The target is the ECF RNA polymerase sigma factor SigW from Eubacteriales: MQHQEDVLIEKAKKGDVESFELLIGAYQKKAFNIAYRILGNLEDANDMTQEALVKVYRSIHNFKGNSSFSTWLYSIVNNVCIDFIRKNKKTKLLYIDGQQEEGAYTKELPDEMNTPECLFEKNEVKKMIHDAINQLNYEQRKIIVLRDIQGFSYQEIAEILDISVGTVKSRINRGRNHLKLLIGEGMKVTS

The starting design is a 63-residue minibinder: ESPIQRIIRMLRSGNLSKEQRDELERLLLDLMFEIARGEMSDGESEEAQRAFQEYLRRNPDRF

Folding the sequences together gives this model.
Amino acid sequence: MQHQEDVLIEKAKKGDVESFELLIGAYQKKAFNIAYRILGNLEDANDMTQEALVKVYRSIHNFKGNSSFSTWLYSIVNNVCIDFIRKNKKTKLLYIDGQQEEGAYTKELPDEMNTPECLFEKNEVKKMIHDAINQLNYEQRKIIVLRDIQGFSYQEIAEILDISVGTVKSRINRGRNHLKLLIGEGMKVTS
Amino acid sequence: ESPIQRIIRMLRSGNLSKEQRDELERLLLDLMFEIARGEMSDGESEEAQRAFQEYLRRNPDRF
């Protein structure tokens, strides 16, 4: 895989579209999942993933190999998400009040556990943790997503975010502590 | 009763030291992350559940 990846990278740098499509095919799902967990919206994540991949295509000739291709690609995904959040920051106050009502909670799901497995319990837990993650500020949210959802090492996260490993460790600790508070408060409301 | 529901019940008991509470909260969070990861990867996502079972072995259920 690595030797084939290096060949695809060199061909894509020369403008070979087929090689580029094969190369990014291995990364599209993870790139989307990173964007989705940071942005909290399926359609925005689709749009930002596509924007990121276009930027990768336009920029691949600039890839010097100072980091792995995957780390470089994910830094572009992160930057695209940062830019999107910054644009929406100016309108976020209006958006927060409207968003929490309409998208996730009003859709009637199949009530009753009709499935053979206990998927209902897992869906509730998934909603709980993602709701808590969405309450984190952007700085904490992205590092928790990279570390605890996507499984990147501390060194990989440092490269993706262009910060020191020490900063990664401290931000992870603070983000996890904040999540514990948010989840604890949610549990007190249910009796 | 799921492991998450059990940890929540133990946290609500009020008979925990600060250290016990911190450990249970960490295990709860690890379990929630493991569940969240399960839809995004095919890997073995059972590490947090295994850690909770080890915690129960070291701390027999008194509730």
């Amino acid at each position: 895989m690595q030797h084939q990846e290096d060949v695809l990278i060199e061909k894509a740098k020369k403008g070979d579209v087929e090689s580029f499509e094969l190369l990014i095919g291995a990364y599209q799902k993870k790139a989307f999942n990173i964007a989705y967990r940071i942005l909290g919206n399926l359609e925005d994540a689709n749009d930002m993933t596509q924007e990121a991949l276009v930027k990768v295509y336009r920029s691949i000739h600039n890839f010097k190999g100072n980091s792995s291709f995957s780390t470089w690609l994910y830094s572009i995904v992160n930057n695209v998400c940062i830019d999107f959040i910054r644009k929406n920051k100016k309108t976020k106050l209006l958006y927060i009040d409207g968003q929490q009502e309409e998208g996730a909670y009003t859709k009637e799901l199949p009530d009753e556990m009709n499935t053979p497995e206990c998927l209902f319990e897992k869906n509730e837990v998934k909603k709980m943790i993602h709701d808590a993650i969405n309450q984190l500020n952007y700085e904490q949210r992205k590092i928790i997503v990279l570390r605890d959802i996507q499984g990147f090492s501390y060194q990989e996260i440092a490269e993706i975010l262009d910060i020191s490993v020490g900063t990664v460790k401290s931000r992870i600790n603070r983000g996890r502590n904040h999540l514990k508070l948010l989840i604890g408060e949610g549990m007190k409301v249910t009796s | 009763e799921s492991p998450i529901q059990r940890i929540i019940r133990m946290l609500r008991s009020g008979n925990l030291s600060k250290e016990q509470r911190d450990e249970l909260e960490r295990l709860l969070l690890d379990l929630m992350f493991e569940i969240a990861r399960g839809e995004m990867s095919d890997g073995e996502s059972e590490e947090a559940q295994r850690a909770f079972q080890e915690y129960l072995r070291r701390n027999p259920d008194r509730f």

The site is largely helical, with hydrophobic target residues such as Val125, Ile129, Leu179, Ile183 and Met187 alongside charged Lys126, Asp148 and Lys180. The starting binder meets it mainly through helix 2. All structures and binding effects here are computed, and only experiments could confirm them. Each trial makes one substitution in the baseline, the best binder so far.

Trial 1. True or false: would p.Ser2Arg boost the binder's modelled affinity?

Prediction: True, predicted affinity rises sharply. Binder Ser2, in the opening loop, hydrogen-bonds to target Glu121, whereas arginine finds no lasting partner. The pose shifts: binder Ile4, Ile8 and Leu28 lose contacts, while binder Glu25 gains a salt bridge to target Lys180, and binder Met32 and Ile35 reach target Met187 and Ile129, respectively. The benefit therefore seems indirect. This variant becomes the baseline.

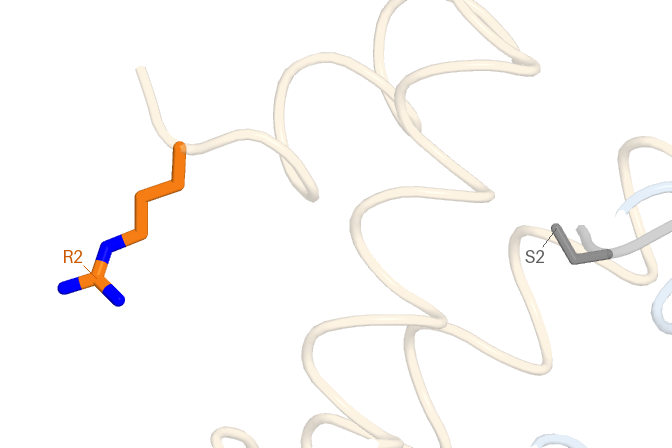
Close-up of p.Ser2Arg, with the old side chain gray and the new one orange; target residues, blue in other close-ups, are too distant to appear. Dashes in these pictures mark polar contacts in a single prediction; the text goes by what most predictions agree on, which may be fewer bonds.

Trial 2. What does p.Ala36Ser do to the interaction with the target?

Prediction: It greatly loosens the modelled interaction. Binder Ala36, in helix 2, rests against target His130 and hydrogen-bonds to it through the backbone. With serine, the binder cannot be placed reliably. A hydroxyl may be costly to bury in so snug a spot. Alanine stays.

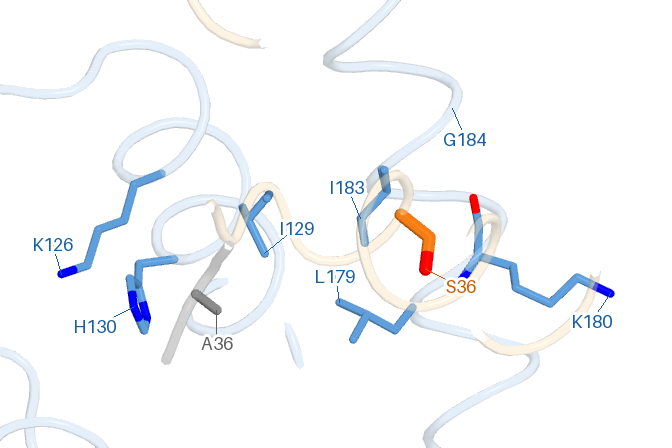
The p.Ala36Ser substitution amid target residues including Lys126, Ile129 and His130.

Trial 3. In brief, what is the binding consequence of p.Ala36Leu?

Prediction: Reduced binding is expected. Leucine touches target Lys126, Ile129 and Ile149 as well as His130, but the backbone hydrogen bond disappears. The pose shifts, and binder Leu29 and Met32 lose packing. The extra bulk probably displaces helix 2, so added contacts at one position cost others nearby. The baseline stands.

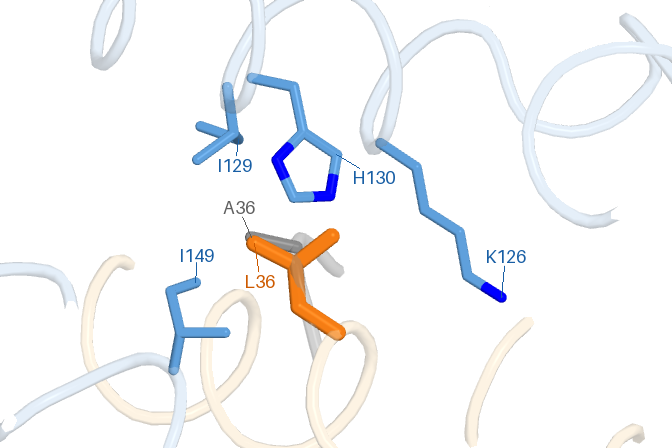
The p.Ala36Leu substitution with target Lys126, Ile129, His130 and Ile149.

Trial 4. Is p.Pro60Trp expected to be affinity-enhancing, affinity-reducing or neutral?

Prediction: Strongly affinity-reducing, as computed. Pro60, in the binder's final loop, only grazes target Lys188, yet the tryptophan variant has no dependable placement. That faint contact does not explain the loss; perhaps proline's rigid ring shapes the loop. Proline is kept.

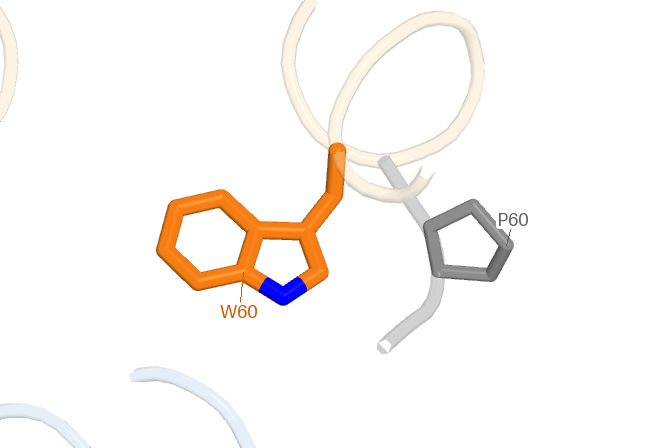
Close-up of p.Pro60Trp, with no target residue near enough to draw.

Trial 5. Would p.Leu56Asp likely compromise the binder's hold?

Prediction: Yes, the modelled hold weakens severely. Binder Leu56, in helix 3, lies against target Gly184 and Met187. Aspartate makes no stable contact, and the binder sits differently. A short, charged side chain seems poorly suited to covering this nonpolar patch. Leucine remains.

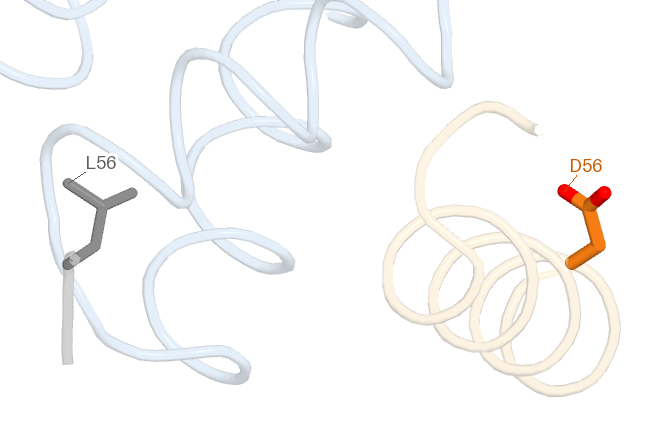
Overlay for p.Leu56Asp, with no target residue in range.

Trial 6. Does p.Gln49Ser hurt predicted binding?

Prediction: Yes, computed binding suffers badly. Binder Gln49, in helix 3, touches target Val125 and Met187 and hydrogen-bonds to target Thr190. Serine retains only the Val125 contact, presumably for lack of reach. Binder Met32, Ala36 and Gln53 also lose contacts, although Met32 and Pro60 pick up new ones. The substitution is dropped.

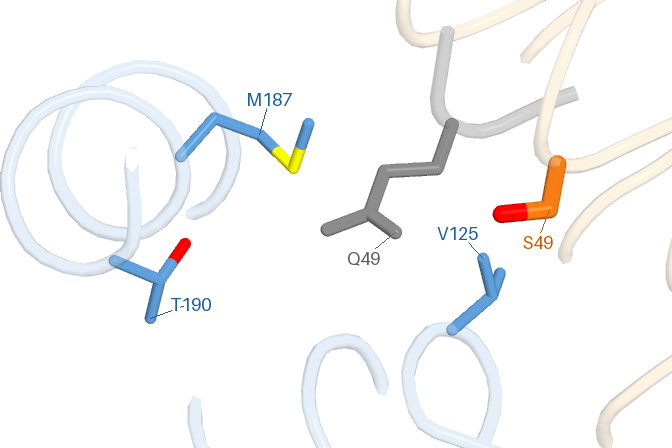
The p.Gln49Ser substitution with target Val125, Met187 and Thr190.

Trial 7. True or false: would p.Met32Phe raise the computed affinity?

Prediction: False; predicted affinity falls steeply. Binder Met32, in helix 2, nestles among target Ile129, Ile183 and Met187. Phenylalanine keeps the first two and adds target Ala132, Ile133 and Leu179, but in a different pose. Both side chains are hydrophobic, so flexible methionine probably fits where a rigid ring cannot. Methionine stays.

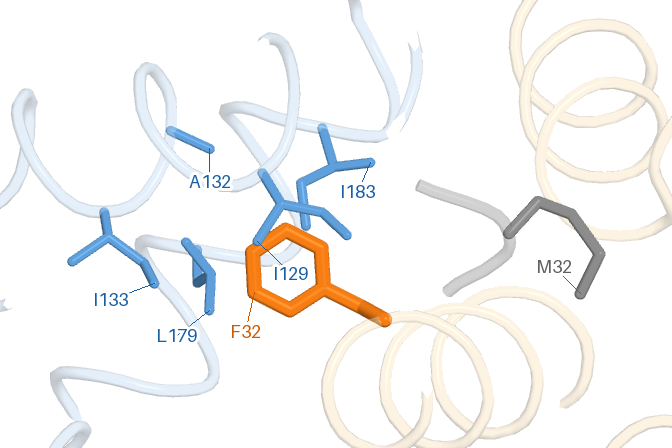
The p.Met32Phe substitution with target Ile129, Ala132, Ile133, Leu179 and Ile183.

Trial 8. What does p.Gln49Lys do to the interaction?

Prediction: It tightens the modelled interaction. Lysine preserves glutamine's packing against target Val125 and Met187, and trades the hydrogen bond to target Thr190 for one to the backbone of target Ser191. Binder Glu25 and Arg62 gain contacts with target Lys180, as does binder Ser45 with target Val125. Together with the serine result, this suggests that the position suits a long side chain with a polar tip. This variant becomes the baseline.

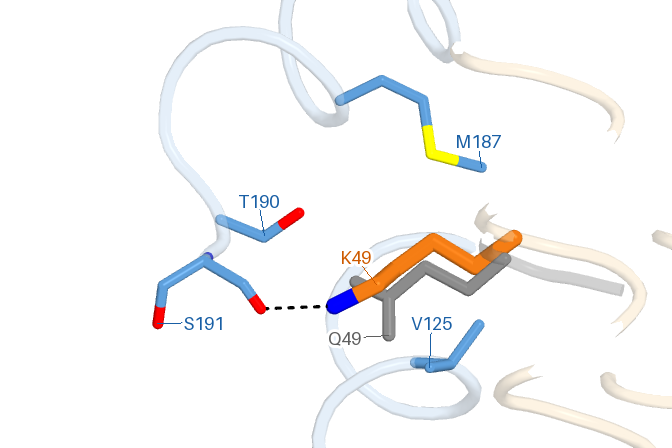
The p.Gln49Lys substitution with target Val125, Met187, Thr190 and Ser191.

Trial 9. How would you summarise the effect of p.Lys18Pro?

Prediction: Essentially unaltered binding is expected. Neither lysine nor proline at this position in binder helix 2 engages the target consistently. Proline often disrupts helices, but may be tolerated here because it comes early in the helix. The baseline keeps lysine.

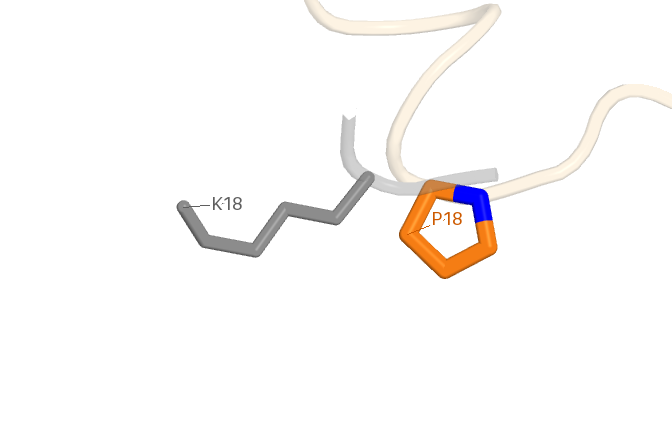
Close-up of p.Lys18Pro, with no target residue nearby.

Trial 10. Would you class p.Gly38Trp as enhancing, reducing or neutral for modelled affinity?

Prediction: It greatly reduces computed affinity. Binder Gly38, in the loop after helix 2, just brushes target Lys126. With tryptophan, no convincing arrangement of the complex emerges. Glycine permits backbone angles that other residues resist, and this turn may need them. Glycine is retained.

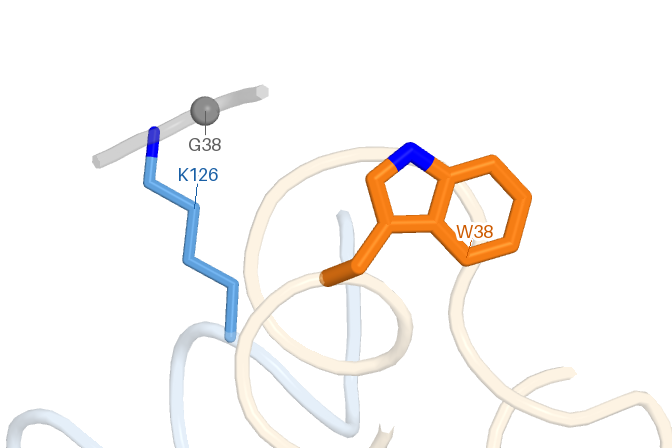
The p.Gly38Trp substitution beside target Lys126.

Trial 11. Is p.Phe33Ile likely to compromise the hold on the target?

Prediction: Yes, the expected hold is far weaker. Binder Phe33, in helix 2, presses against target Ile144, Asp148 and Leu179. Isoleucine leaves the binder's position uncertain. Though still hydrophobic, its shorter, branched side chain probably cannot span the surface that the ring covers. The baseline is unchanged.

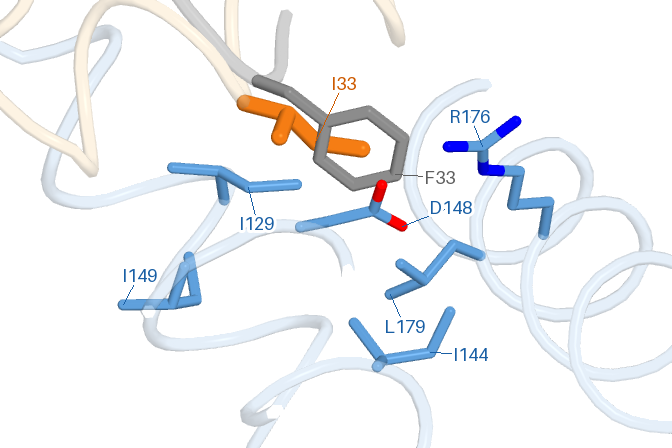
The p.Phe33Ile substitution among target residues including Ile144, Asp148 and Leu179.

Trial 12. Does p.Asp42Leu hurt modelled binding?

Prediction: Yes, predicted binding is much poorer. Binder Asp42, early in helix 3, hydrogen-bonds to Asn123 in a target loop. Leucine's side chain cannot form that bond and finds no regular partner, and the binder adopts another pose. The polar link may help position the helix. Aspartate stays.

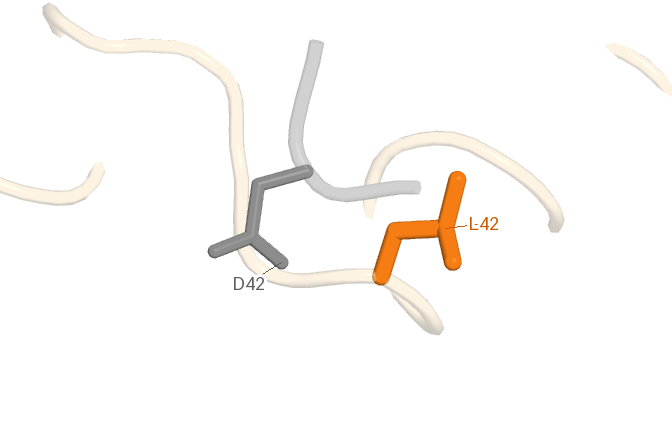
Overlay for p.Asp42Leu, with no target residue close enough to show.

Trial 13. True or false: would p.Arg37Ala boost predicted affinity?

Prediction: False; computed affinity drops a long way. Binder Arg37, at the end of helix 2, hydrogen-bonds to the backbone of target Asp148 and leans on target Ile149. The alanine variant yields no trustworthy pose, plausibly because a methyl group offers neither the reach nor the hydrogen-bond donors. Arginine is kept.

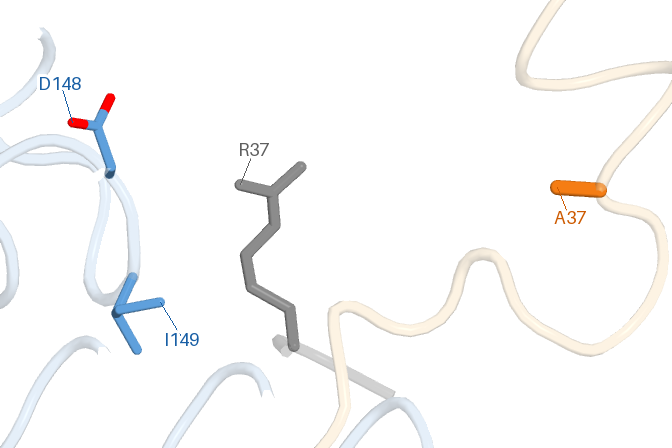
The p.Arg37Ala substitution with target Asp148 and Ile149.

Trial 14. How does p.Phe52Leu affect the interaction?

Prediction: The modelled interaction becomes much looser. Binder Phe52, in helix 3, covers target Ile183, Gly184 and Met187, while leucine maintains no target contact. The pose shifts, costing binder Ala36 and Asp42 their hydrogen bonds and rearranging the packing of helix 2. Glycine leaves a shallow hollow on a helix, and a flat ring may fill this one better. Phenylalanine remains.

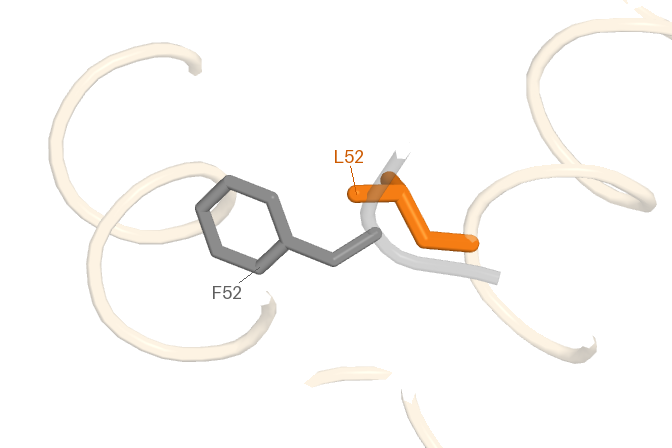
Overlay for p.Phe52Leu, with no target residue within drawing distance.

Trial 15. What, in short, does p.Arg37Tyr mean for binding?

Prediction: Greatly reduced binding is expected. Where arginine engages target Asp148 and Ile149, tyrosine leaves the complex without a well-defined arrangement. Since both a small residue and a large aromatic one fare poorly, arginine's flexible reach and positive, hydrogen-bonding tip probably matter more than bulk. The baseline stands.

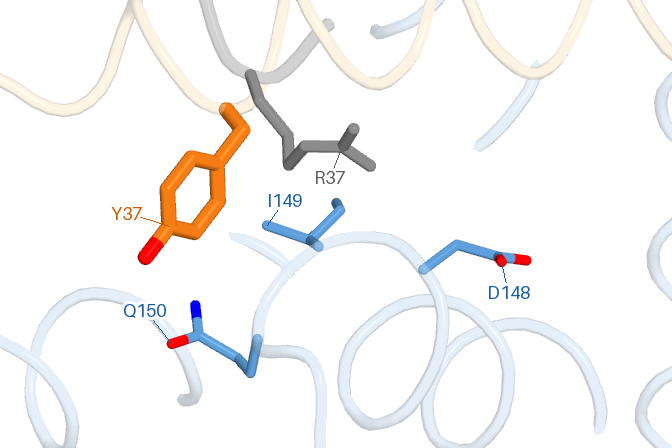
The p.Arg37Tyr substitution with target Asp148, Ile149 and Gln150.

Trial 16. Is p.Phe52Tyr predicted to be affinity-enhancing, affinity-reducing or neutral?

Prediction: Heavily affinity-reducing, as modelled. The ring's contacts with target Ile183, Gly184 and Met187 vanish, and in a different pose tyrosine merely skims target Gln28. Tyrosine adds only a hydroxyl, so the original niche apparently lacks room or a polar partner for it. The substitution is not adopted.

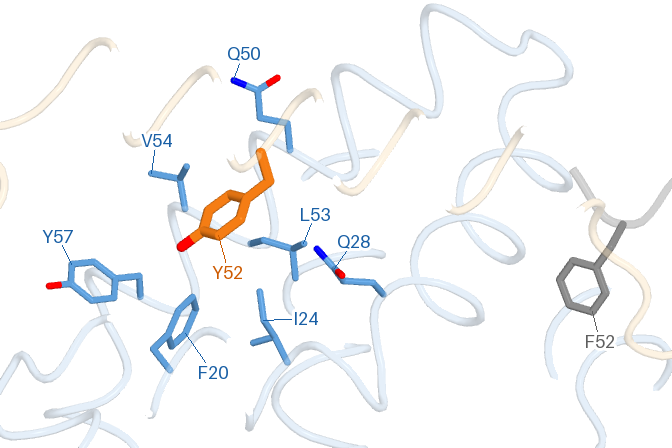
Overlay for p.Phe52Tyr, with target residues including Ile24, Gln28 and Tyr57.

Trial 17. Would p.Leu56Gln likely weaken the binder's hold?

Prediction: Unlikely; the computed hold stays about the same. In this baseline, binder Leu56 touches target Gly184 and Lys188. Glutamine hydrogen-bonds to the backbone of the former and still touches the latter, while binder Glu25, Ser45 and Arg62 lose contacts. Longer than aspartate and uncharged, it may gain enough to offset those losses. The baseline keeps leucine.

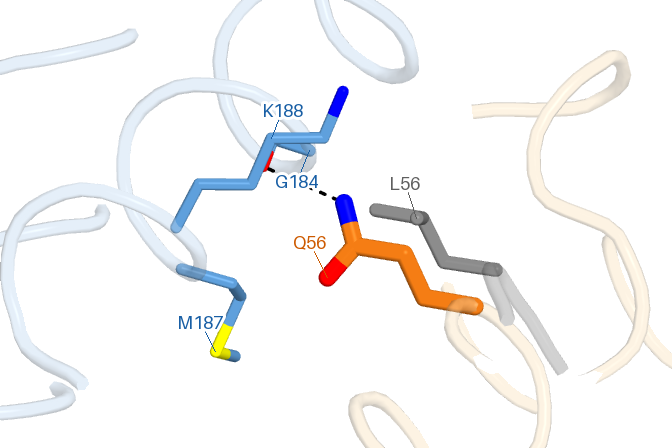
The p.Leu56Gln substitution with target Gly184, Met187 and Lys188.

Trial 18. Does p.Gly38Ser hurt computed binding?

Prediction: Yes, predicted binding is far weaker. Serine loses glycine's light touch on target Lys126, and the binder takes a different pose. So slight a contact explains little. With both serine and tryptophan faring badly, a need for glycine's backbone freedom is a reasonable inference. Glycine stays.

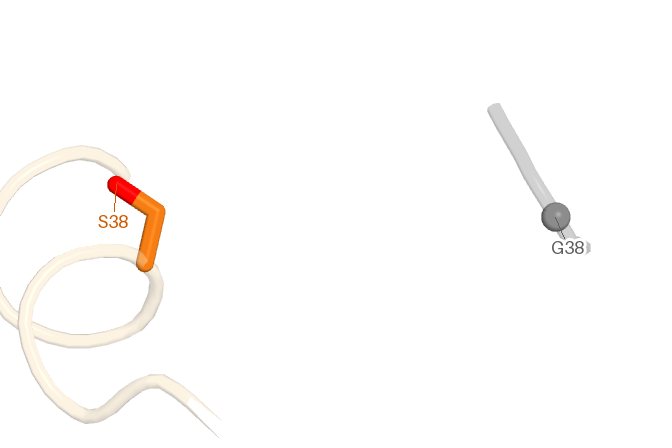
Overlay for p.Gly38Ser, with no target residue near enough to appear.

The best design overall carries p.Ser2Arg and p.Gln49Lys, has a confidently modelled interface, and is predicted to bind far better than the start: ERPIQRIIRMLRSGNLSKEQRDELERLLLDLMFEIARGEMSDGESEEAKRAFQEYLRRNPDRF

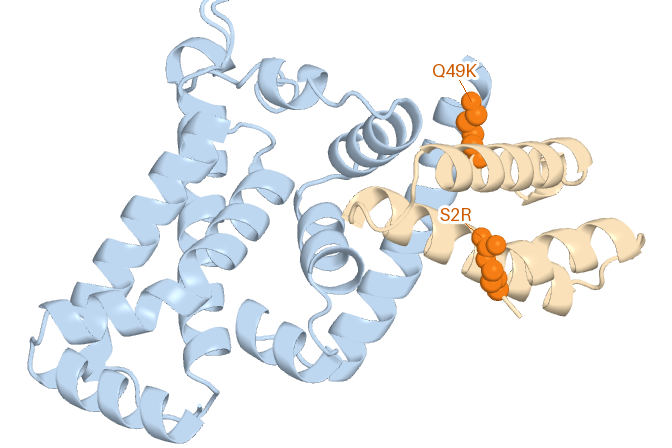
The whole final complex, with the target pale blue, the binder pale orange, and binder Arg2 and Lys49 as orange spheres.

Against this target, the predictions favor a hydrophobic face shared between binder helices 2 and 3: flexible Met32, aromatic Phe33 and Phe52, and small Ala36, supported by the untested Leu29 and Ile35. Around it they favor polar links, from binder Arg37 to the backbone of target Asp148 and from binder Asp42 to target Asn123. Binder position 49 does best with a long, polar-tipped side chain, lysine ahead of glutamine, and position 56 accepts leucine or glutamine. In the binder's loops, Arg2, Gly38 and Pro60 are preferred despite little or no direct contact.

The predictions argue against enlarging binder positions 32, 36 or 38, shortening 49, replacing Arg37 with alanine or tyrosine, making 42 nonpolar, or placing aspartate at 56. Even conservative replacements of the two central phenylalanines fare poorly, which suggests that this surface selects for shape as well as hydrophobicity.